Client: The target is a protein, or perhaps one domain of it, from the Sulfolobaceae plasmid pARN4: MNMRWLKKREVIIYFLLFKKFRYEKFNIADAFSVLGPYFSKKVTYNSISYMTKIGLITKLSNVEYRLNPFDDFVLSFLAKPYLERRVTLRRRIQ

The starting nanobody is: QVQLVESGGGLVQAGGSLRLSCAASGSIIFSGQVGWYRQAPGKQRELVAAIHGGGYIYYADSVKGRFTLSRDNAKNTVYLQMNSLKPEDTAVYYCNVDGDDDYWGQGTQVTVSS

Predicted starting complex, target first:
Amino acid sequence: MNMRWLKKREVIIYFLLFKKFRYEKFNIADAFSVLGPYFSKKVTYNSISYMTKIGLITKLSNVEYRLNPFDDFVLSFLAKPYLERRVTLRRRIQ
Amino acid sequence: QVQLVESGGGLVQAGGSLRLSCAASGSIIFSGQVGWYRQAPGKQRELVAAIHGGGYIYYADSVKGRFTLSRDNAKNTVYLQMNSLKPEDTAVYYCNVDGDDDYWGQGTQVTVSS
Repeated sequence: MNMRWLKKREVIIYFLLFKKFRYEKFNIADAFSVLGPYFSKKVTYNSISYMTKIGLITKLSNVEYRLNPFDDFVLSFLAKPYLERRVTLRRRIQ
Repeated sequence: QVQLVESGGGLVQAGGSLRLSCAASGSIIFSGQVGWYRQAPGKQRELVAAIHGGGYIYYADSVKGRFTLSRDNAKNTVYLQMNSLKPEDTAVYYCNVDGDDDYWGQGTQVTVSS
């Protein structure tokens, strides 16, 4: 299953939440408080939902979330598939 | 209607290993967060490990380095390999999608004796 890369807005939302919460738990109301000056509740819900789907956020329970480290996400989402193909290509050239 | 069936629990001595399986029944597509949760007597249910649609894997701090989550898409199954087990890992273990309160099954008991 292929999933799209992040939109600019989603990267910004992640780092606004990160600046406030780091890796501490938060609920949706906490996110509304941080993001409300810039984004609607609907945009906030949809962004958190997509980030949870792809692995930037982990849903700990029905009401609690935690950010995942951005570098670990990049390694799992982009780097792993790319590097596995590079190993195959290097073996063919050698 | 999603059905997830946990198996692989049992009694094991401290330092031992167990492998839990979460098999999906029906036409379940693991496109979101699928996780293993545990509940010890008198405690709240907690997320132990989760795999996301994008491939990221979350581990609770208490199990990092000891537990390994993996996925077999051909078998529509998620596994939790539990190594270096401790008595505090004793709990009923549940598999669930996004922690959805409507779909908790009976779970599988893991008991770690000292």

How does it sit?

Consultant: All structures and outcomes here are computed, with no experimental confirmation. Numbering is sequential along each chain, not an antibody scheme.

In CDR2, the binder's H52 hydrogen-bonds to target T52 and T58, G53 bonds backbone to backbone with target K53, Y56 lies against target G55, N68 and D72, and Y58 against target T58 and L60. Elsewhere, the binder's S31, Q33, L47 and D101 meet target M1, K59, L60 and N62, respectively.

Client: In the first trial, is G53A with D98E harmful or helpful to the complex?

Consultant: Helpful, by prediction. A53 keeps the backbone bond to target K53 and adds packing against it and M3. In CDR3, D98 only grazes target K59, whereas the longer E98 forms a salt bridge. Either change could be responsible, and both enter the parent sequence, our running best.

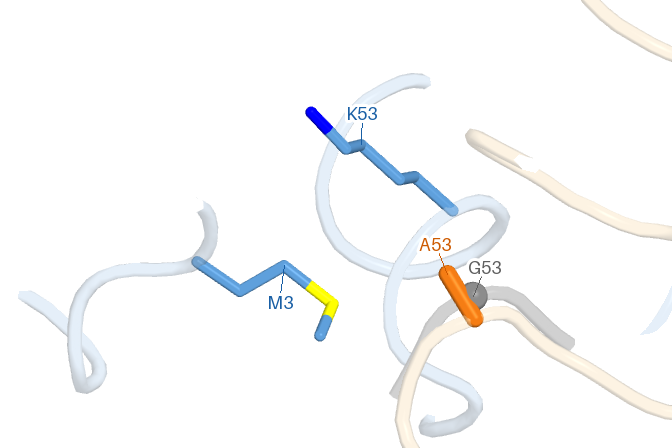
G53A beside target M3 and K53, with the old residue gray, the new orange and the target blue. Dashes in these pictures mark polar contacts in a single prediction; only those that persist from model to model count as bonds in the text.

Client: Would Q33K with Y56H hurt how this binder sticks?

Consultant: Yes, it's predicted to hurt badly, leaving no reliable pose. In the parent sequence, CDR1's Q33 bonds to the backbone of target K59, and Y56 rests on target N68, P69 and D72. Lysine may be repelled by K59, and histidine offers a smaller ring.

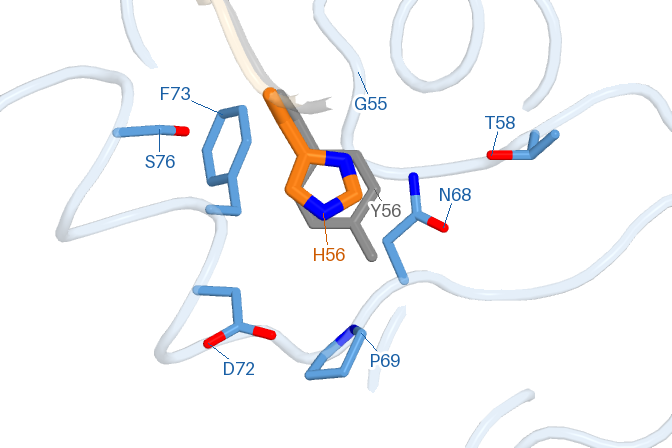
Y56H with target N68, P69 and D72.

Client: True or false: G54D with Y56R would cost binding.

Consultant: True, predicted binding falls steeply, and the placement becomes uncertain. The binder's G54 skims target M3, I54 and F77, oily surroundings for a charged aspartate. Arginine also removes the ring at 56.

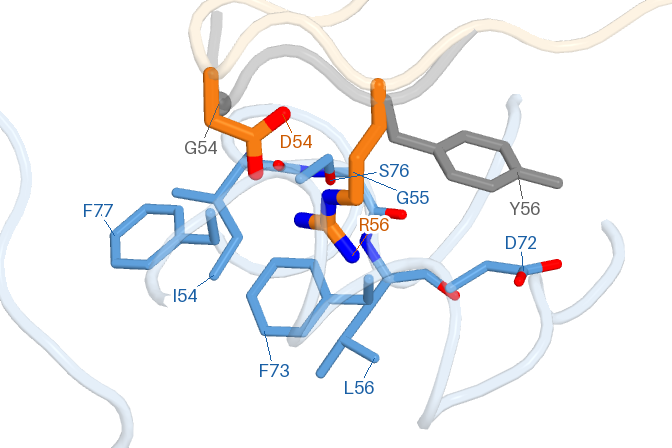
Y56R and G54D laid onto the earlier pose, near target I54, D72 and F77.

Client: Is E98F with D101N harmful or helpful?

Consultant: Very harmful in the model. F98 lies against target T52 and K59 but cannot form the salt bridge. The pose shifts, and the binder's Y56 leaves target P69 and D72. Position 101, in CDR3, has no steady contact either way.

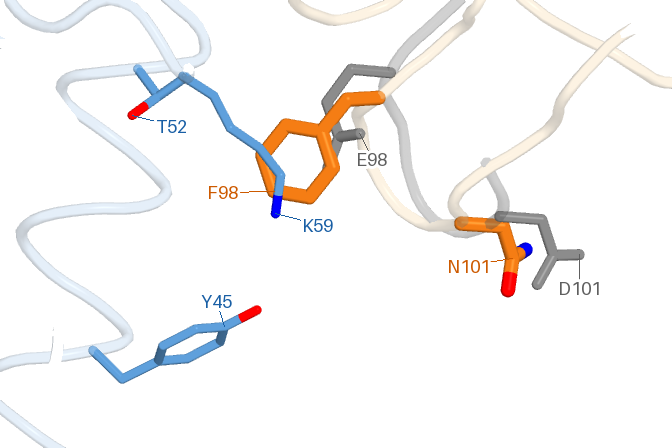
E98F and D101N with target Y45, T52 and K59.

Client: Would H52A with E98F hurt?

Consultant: Yes, a large loss is predicted. Alanine gives up H52's hydrogen bonds to target T52 and T58, while F98 trades the salt bridge for packing on target T52. Either loss could matter.

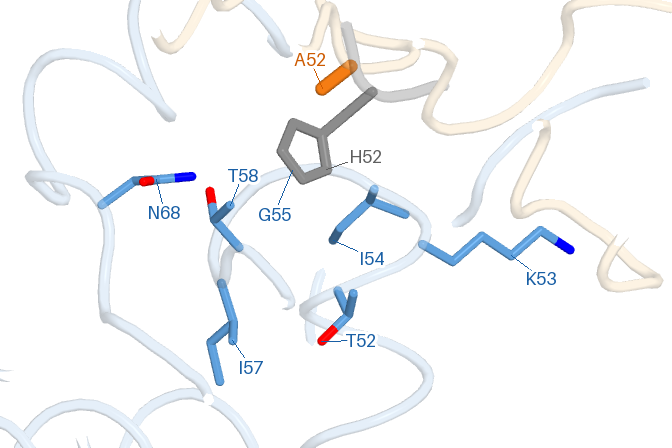
H52A with target T52, G55 and T58.

Client: True or false: G32Y with G54F would cost binding.

Consultant: True, much of the predicted binding goes. Both glycines only brush the target, while Y32, in CDR1, packs against target K53 and F54 against target M3, S76 and F77. But the binder's H52 and A53 lose their bonds to the target backbone, suggesting that the added bulk displaces CDR2.

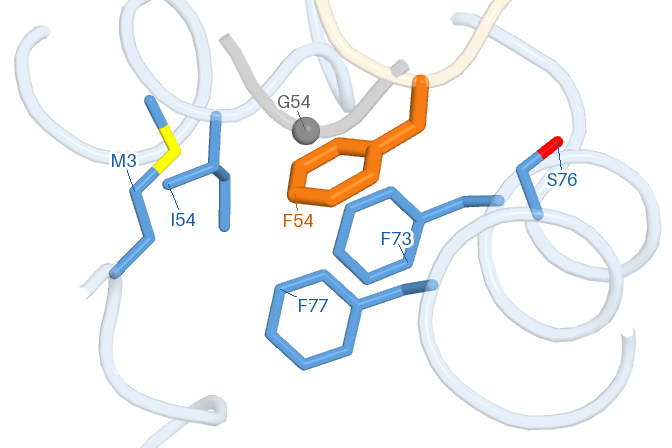
G54F with target M3, S76 and F77.

Client: Is D101N alone harmful or helpful?

Consultant: Helpful, the prediction says, and it joins the parent sequence. Neither residue touches the target steadily, so contacts don't explain the gain. It does point to E98F as the problem when those two are paired.

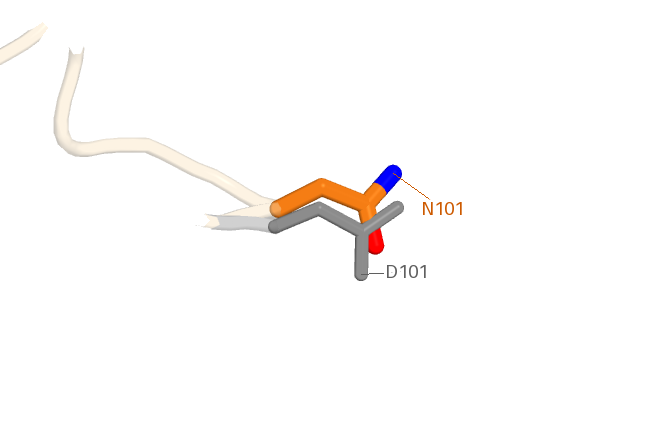
D101N, with no target residue close enough to draw.

Client: Would I29F hurt?

Consultant: No, likely no real effect on predicted binding. I29, in CDR1, just grazes target M1, and phenylalanine finds no lasting contact. The parent sequence keeps I29.

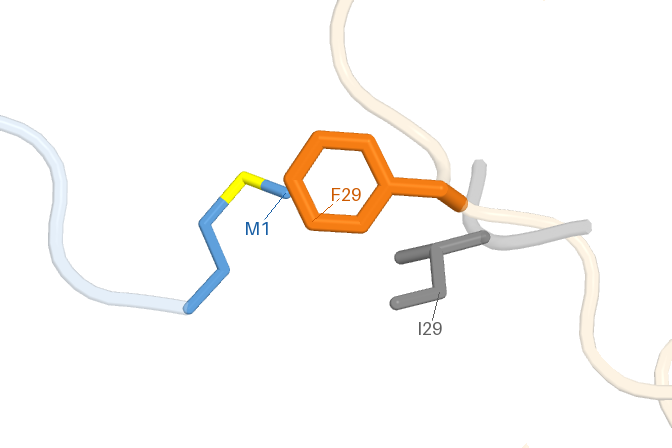
I29F with target M1.

Client: True or false: F30S with H52A would cost binding.

Consultant: False; it gains predicted binding, and both changes are carried forward. Position 30, in CDR1, has no steady contact before or after. A52 loses histidine's hydrogen bonds, but the binder's G54 gains a backbone bond to target K53, and Q33 now packs on target T52. A smaller residue may let the loop settle closer, though neither change is tested alone.

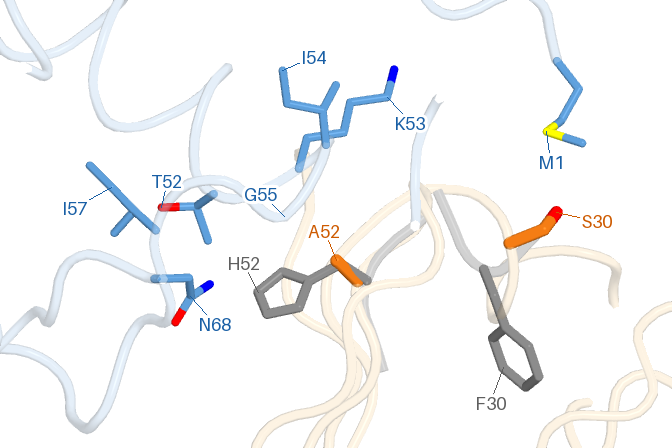
H52A and F30S with target M1, T52 and K53.

Client: Is G32Y with Y56L harmful or helpful?

Consultant: Predicted to be very harmful, with no dependable pose. Tyrosine adds bulk where G32 skims target K53, and leucine may be a poor match for the flat ring that lies on target G55, N68 and D72.

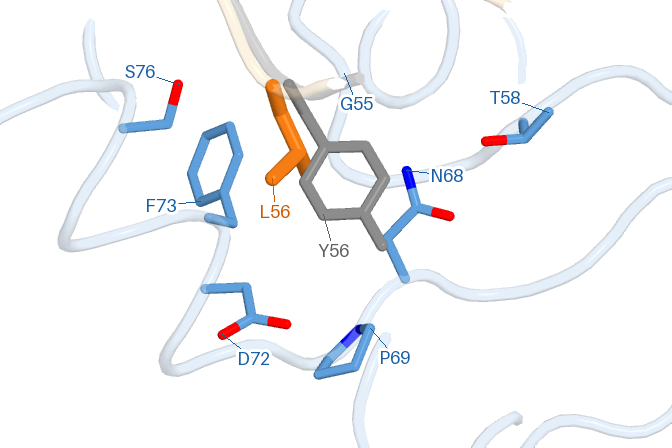
Y56L with target G55, N68 and D72.

Client: Would Y56K alone hurt?

Consultant: Yes, severely in the prediction, and the binder has no convincing placement. Lysine might seem a good partner for target D72, but a flexible chain probably cannot replace a ring spread over target G55 and N68. Here the loss belongs to position 56 alone.

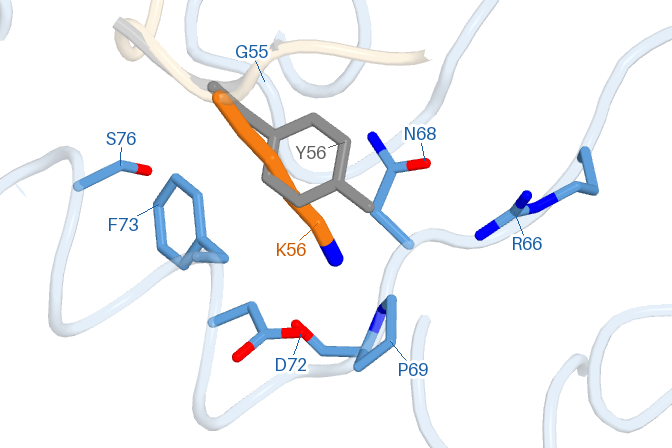
Y56K laid onto the earlier pose, near target G55, N68 and D72.

Client: True or false: Y56P with D102G would cost binding.

Consultant: True, the computed loss is large. P56 meets target I54, G55 and F73, abandoning N68 and D72. In CDR3, G102 loses aspartate's faint touch on target N62. The binder's D100 and N101 gain hydrogen bonds to N62, but E98's salt bridge disappears.

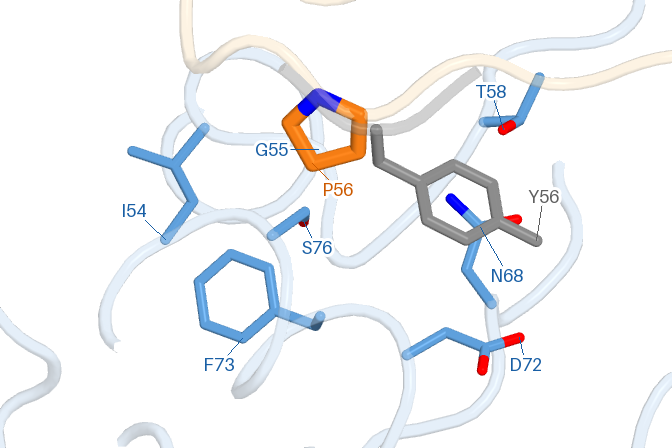
Y56P with target I54, G55 and F73.

Client: Is A53M with G54T harmful or helpful?

Consultant: Harmful by prediction, though less drastically. M53 repeats alanine's contacts. T54 packs against target M3, I54, S76 and F77 and bonds to I54's backbone, replacing glycine's bond to target K53. The binder's D100 gains a salt bridge to K53, but Y56 comes off target G55. New contacts apparently don't make up for disturbing the loop.

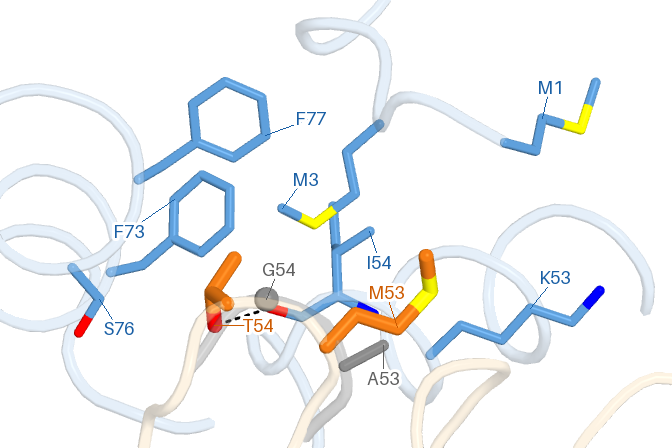
G54T and A53M with target M3, K53, I54 and F77.

Client: Would G32A with Y56P hurt?

Consultant: Yes, it's predicted to hurt greatly, and no trustworthy pose emerges. Alanine adds only a methyl near target K53. Proline, which strips the ring from target G55, N68 and D72 and constrains the backbone, is the likelier cause.

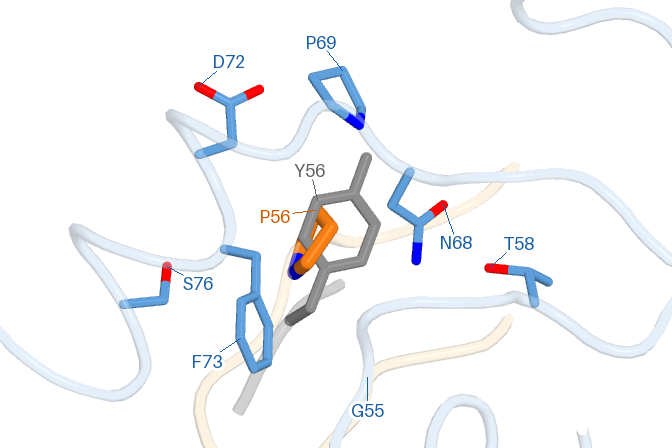
Y56P with target G55, N68 and D72.

Client: True or false: A52K with Y58L would cost binding.

Consultant: True, modelled binding drops sharply and the pose is unresolved. Lysine puts a long, charged chain where A52 skims target T52 through G55. Leucine removes the ring covering target T58, L60 and R66. Their shares can't be separated.

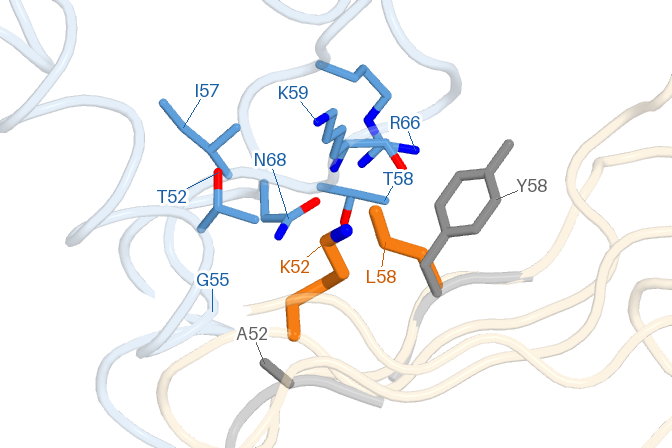
Y58L and A52K laid onto the earlier pose, near target T52, T58 and R66.

Client: Is S30F with E98K harmful or helpful?

Consultant: Very harmful in the prediction, with no reliable placement. S30F restores the starting residue at a position without steady contact. E98K sets a positive charge opposite target K59, probably turning attraction into repulsion.

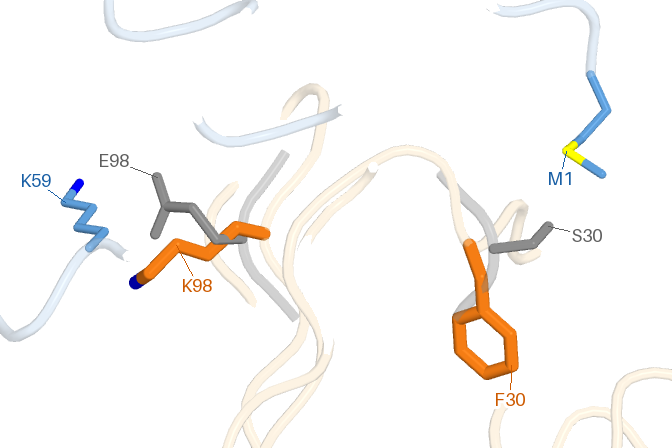
E98K and S30F laid onto the earlier pose, with target M1 and K59.

Client: Would G54H with Y56V hurt?

Consultant: Yes, heavy damage is predicted, and the pose is in doubt. Histidine may crowd the spot where G54 bonds to target K53, while valine is probably too short to span target G55, N68 and D72.

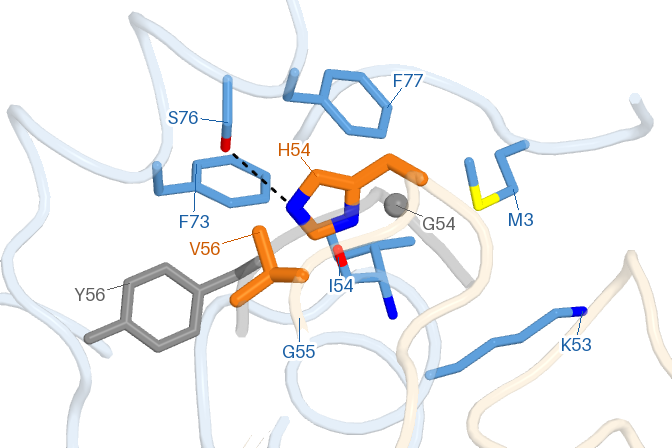
G54H and Y56V with target K53, G55 and F77.

Client: True or false: G55F with D102L would cost binding.

Consultant: True, predicted binding is far weaker, with no settled pose. The binder's G55 lightly touches target I54 and S76, and D102 grazes target N62. Such light contacts explain little, though the CDR2 turn may need glycine's flexibility.

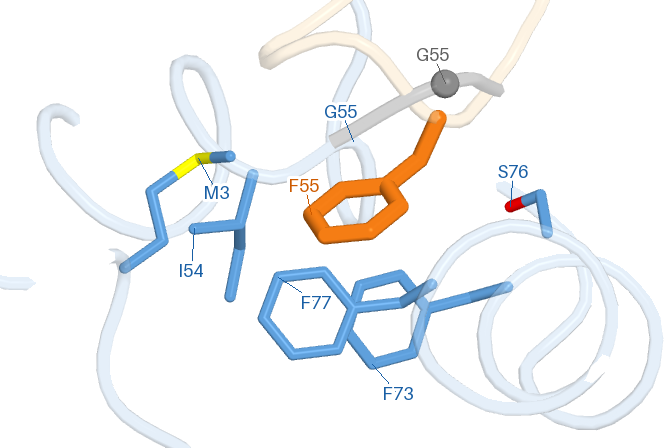
G55F laid onto the earlier pose, near target I54 and S76.

Client: Is A52N with E98F harmful or helpful?

Consultant: Strongly harmful, as modelled. N52 adds a hydrogen bond to target T52's backbone, but the binder's G54 switches its backbone bond from target K53 to I54. F98 packs against target S49, T52 and K59, which again seems a poor exchange for the salt bridge.

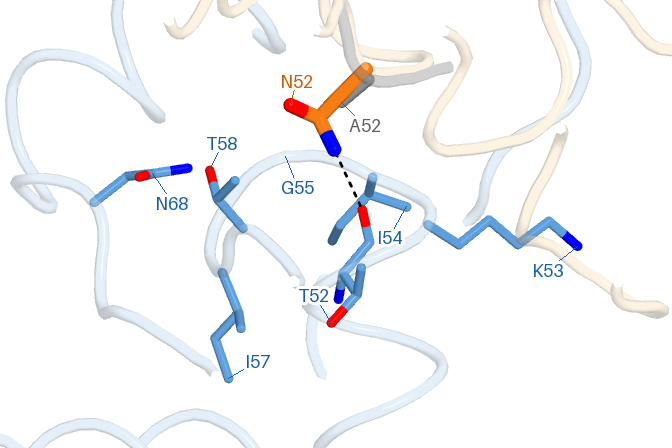
A52N with target T52, K53 and G55.

Client: Which design is best overall?

Consultant: The one carrying F30S, H52A, G53A, D98E and D101N. Its predicted binding is far better than the start's, and its modelled interface is confident: QVQLVESGGGLVQAGGSLRLSCAASGSIISSGQVGWYRQAPGKQRELVAAIAAGGYIYYADSVKGRFTLSRDNAKNTVYLQMNSLKPEDTAVYYCNVEGDNDYWGQGTQVTVSS

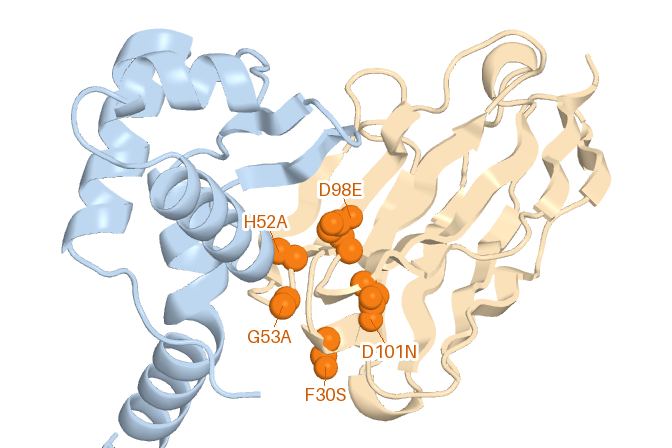
The final complex, target pale blue and binder pale orange, with side chains that differ from the start as orange spheres.

Client: So what does this target want from a binder?

Consultant: The predictions favor tyrosine at binder position 56, against target G55, N68 and D72, and glutamate at 98, paired with target K59. They favor a compact CDR2, with A52, A53, G54 and G55, where 53 and 54 bond to target K53's backbone. Q33 on target T52 and K59, L47 on target L60, and Y58 on target T58, L60 and R66 complete the interface. S30 and N101 belong to improved designs without an evident contact.

They disfavor replacing Y56, putting phenylalanine or lysine at 98, and enlarging the glycines at 32, 54 and 55, although the glycine evidence comes entirely from paired changes. Extra contacts are no gain in these predictions when they unseat CDR2 or break the salt bridge.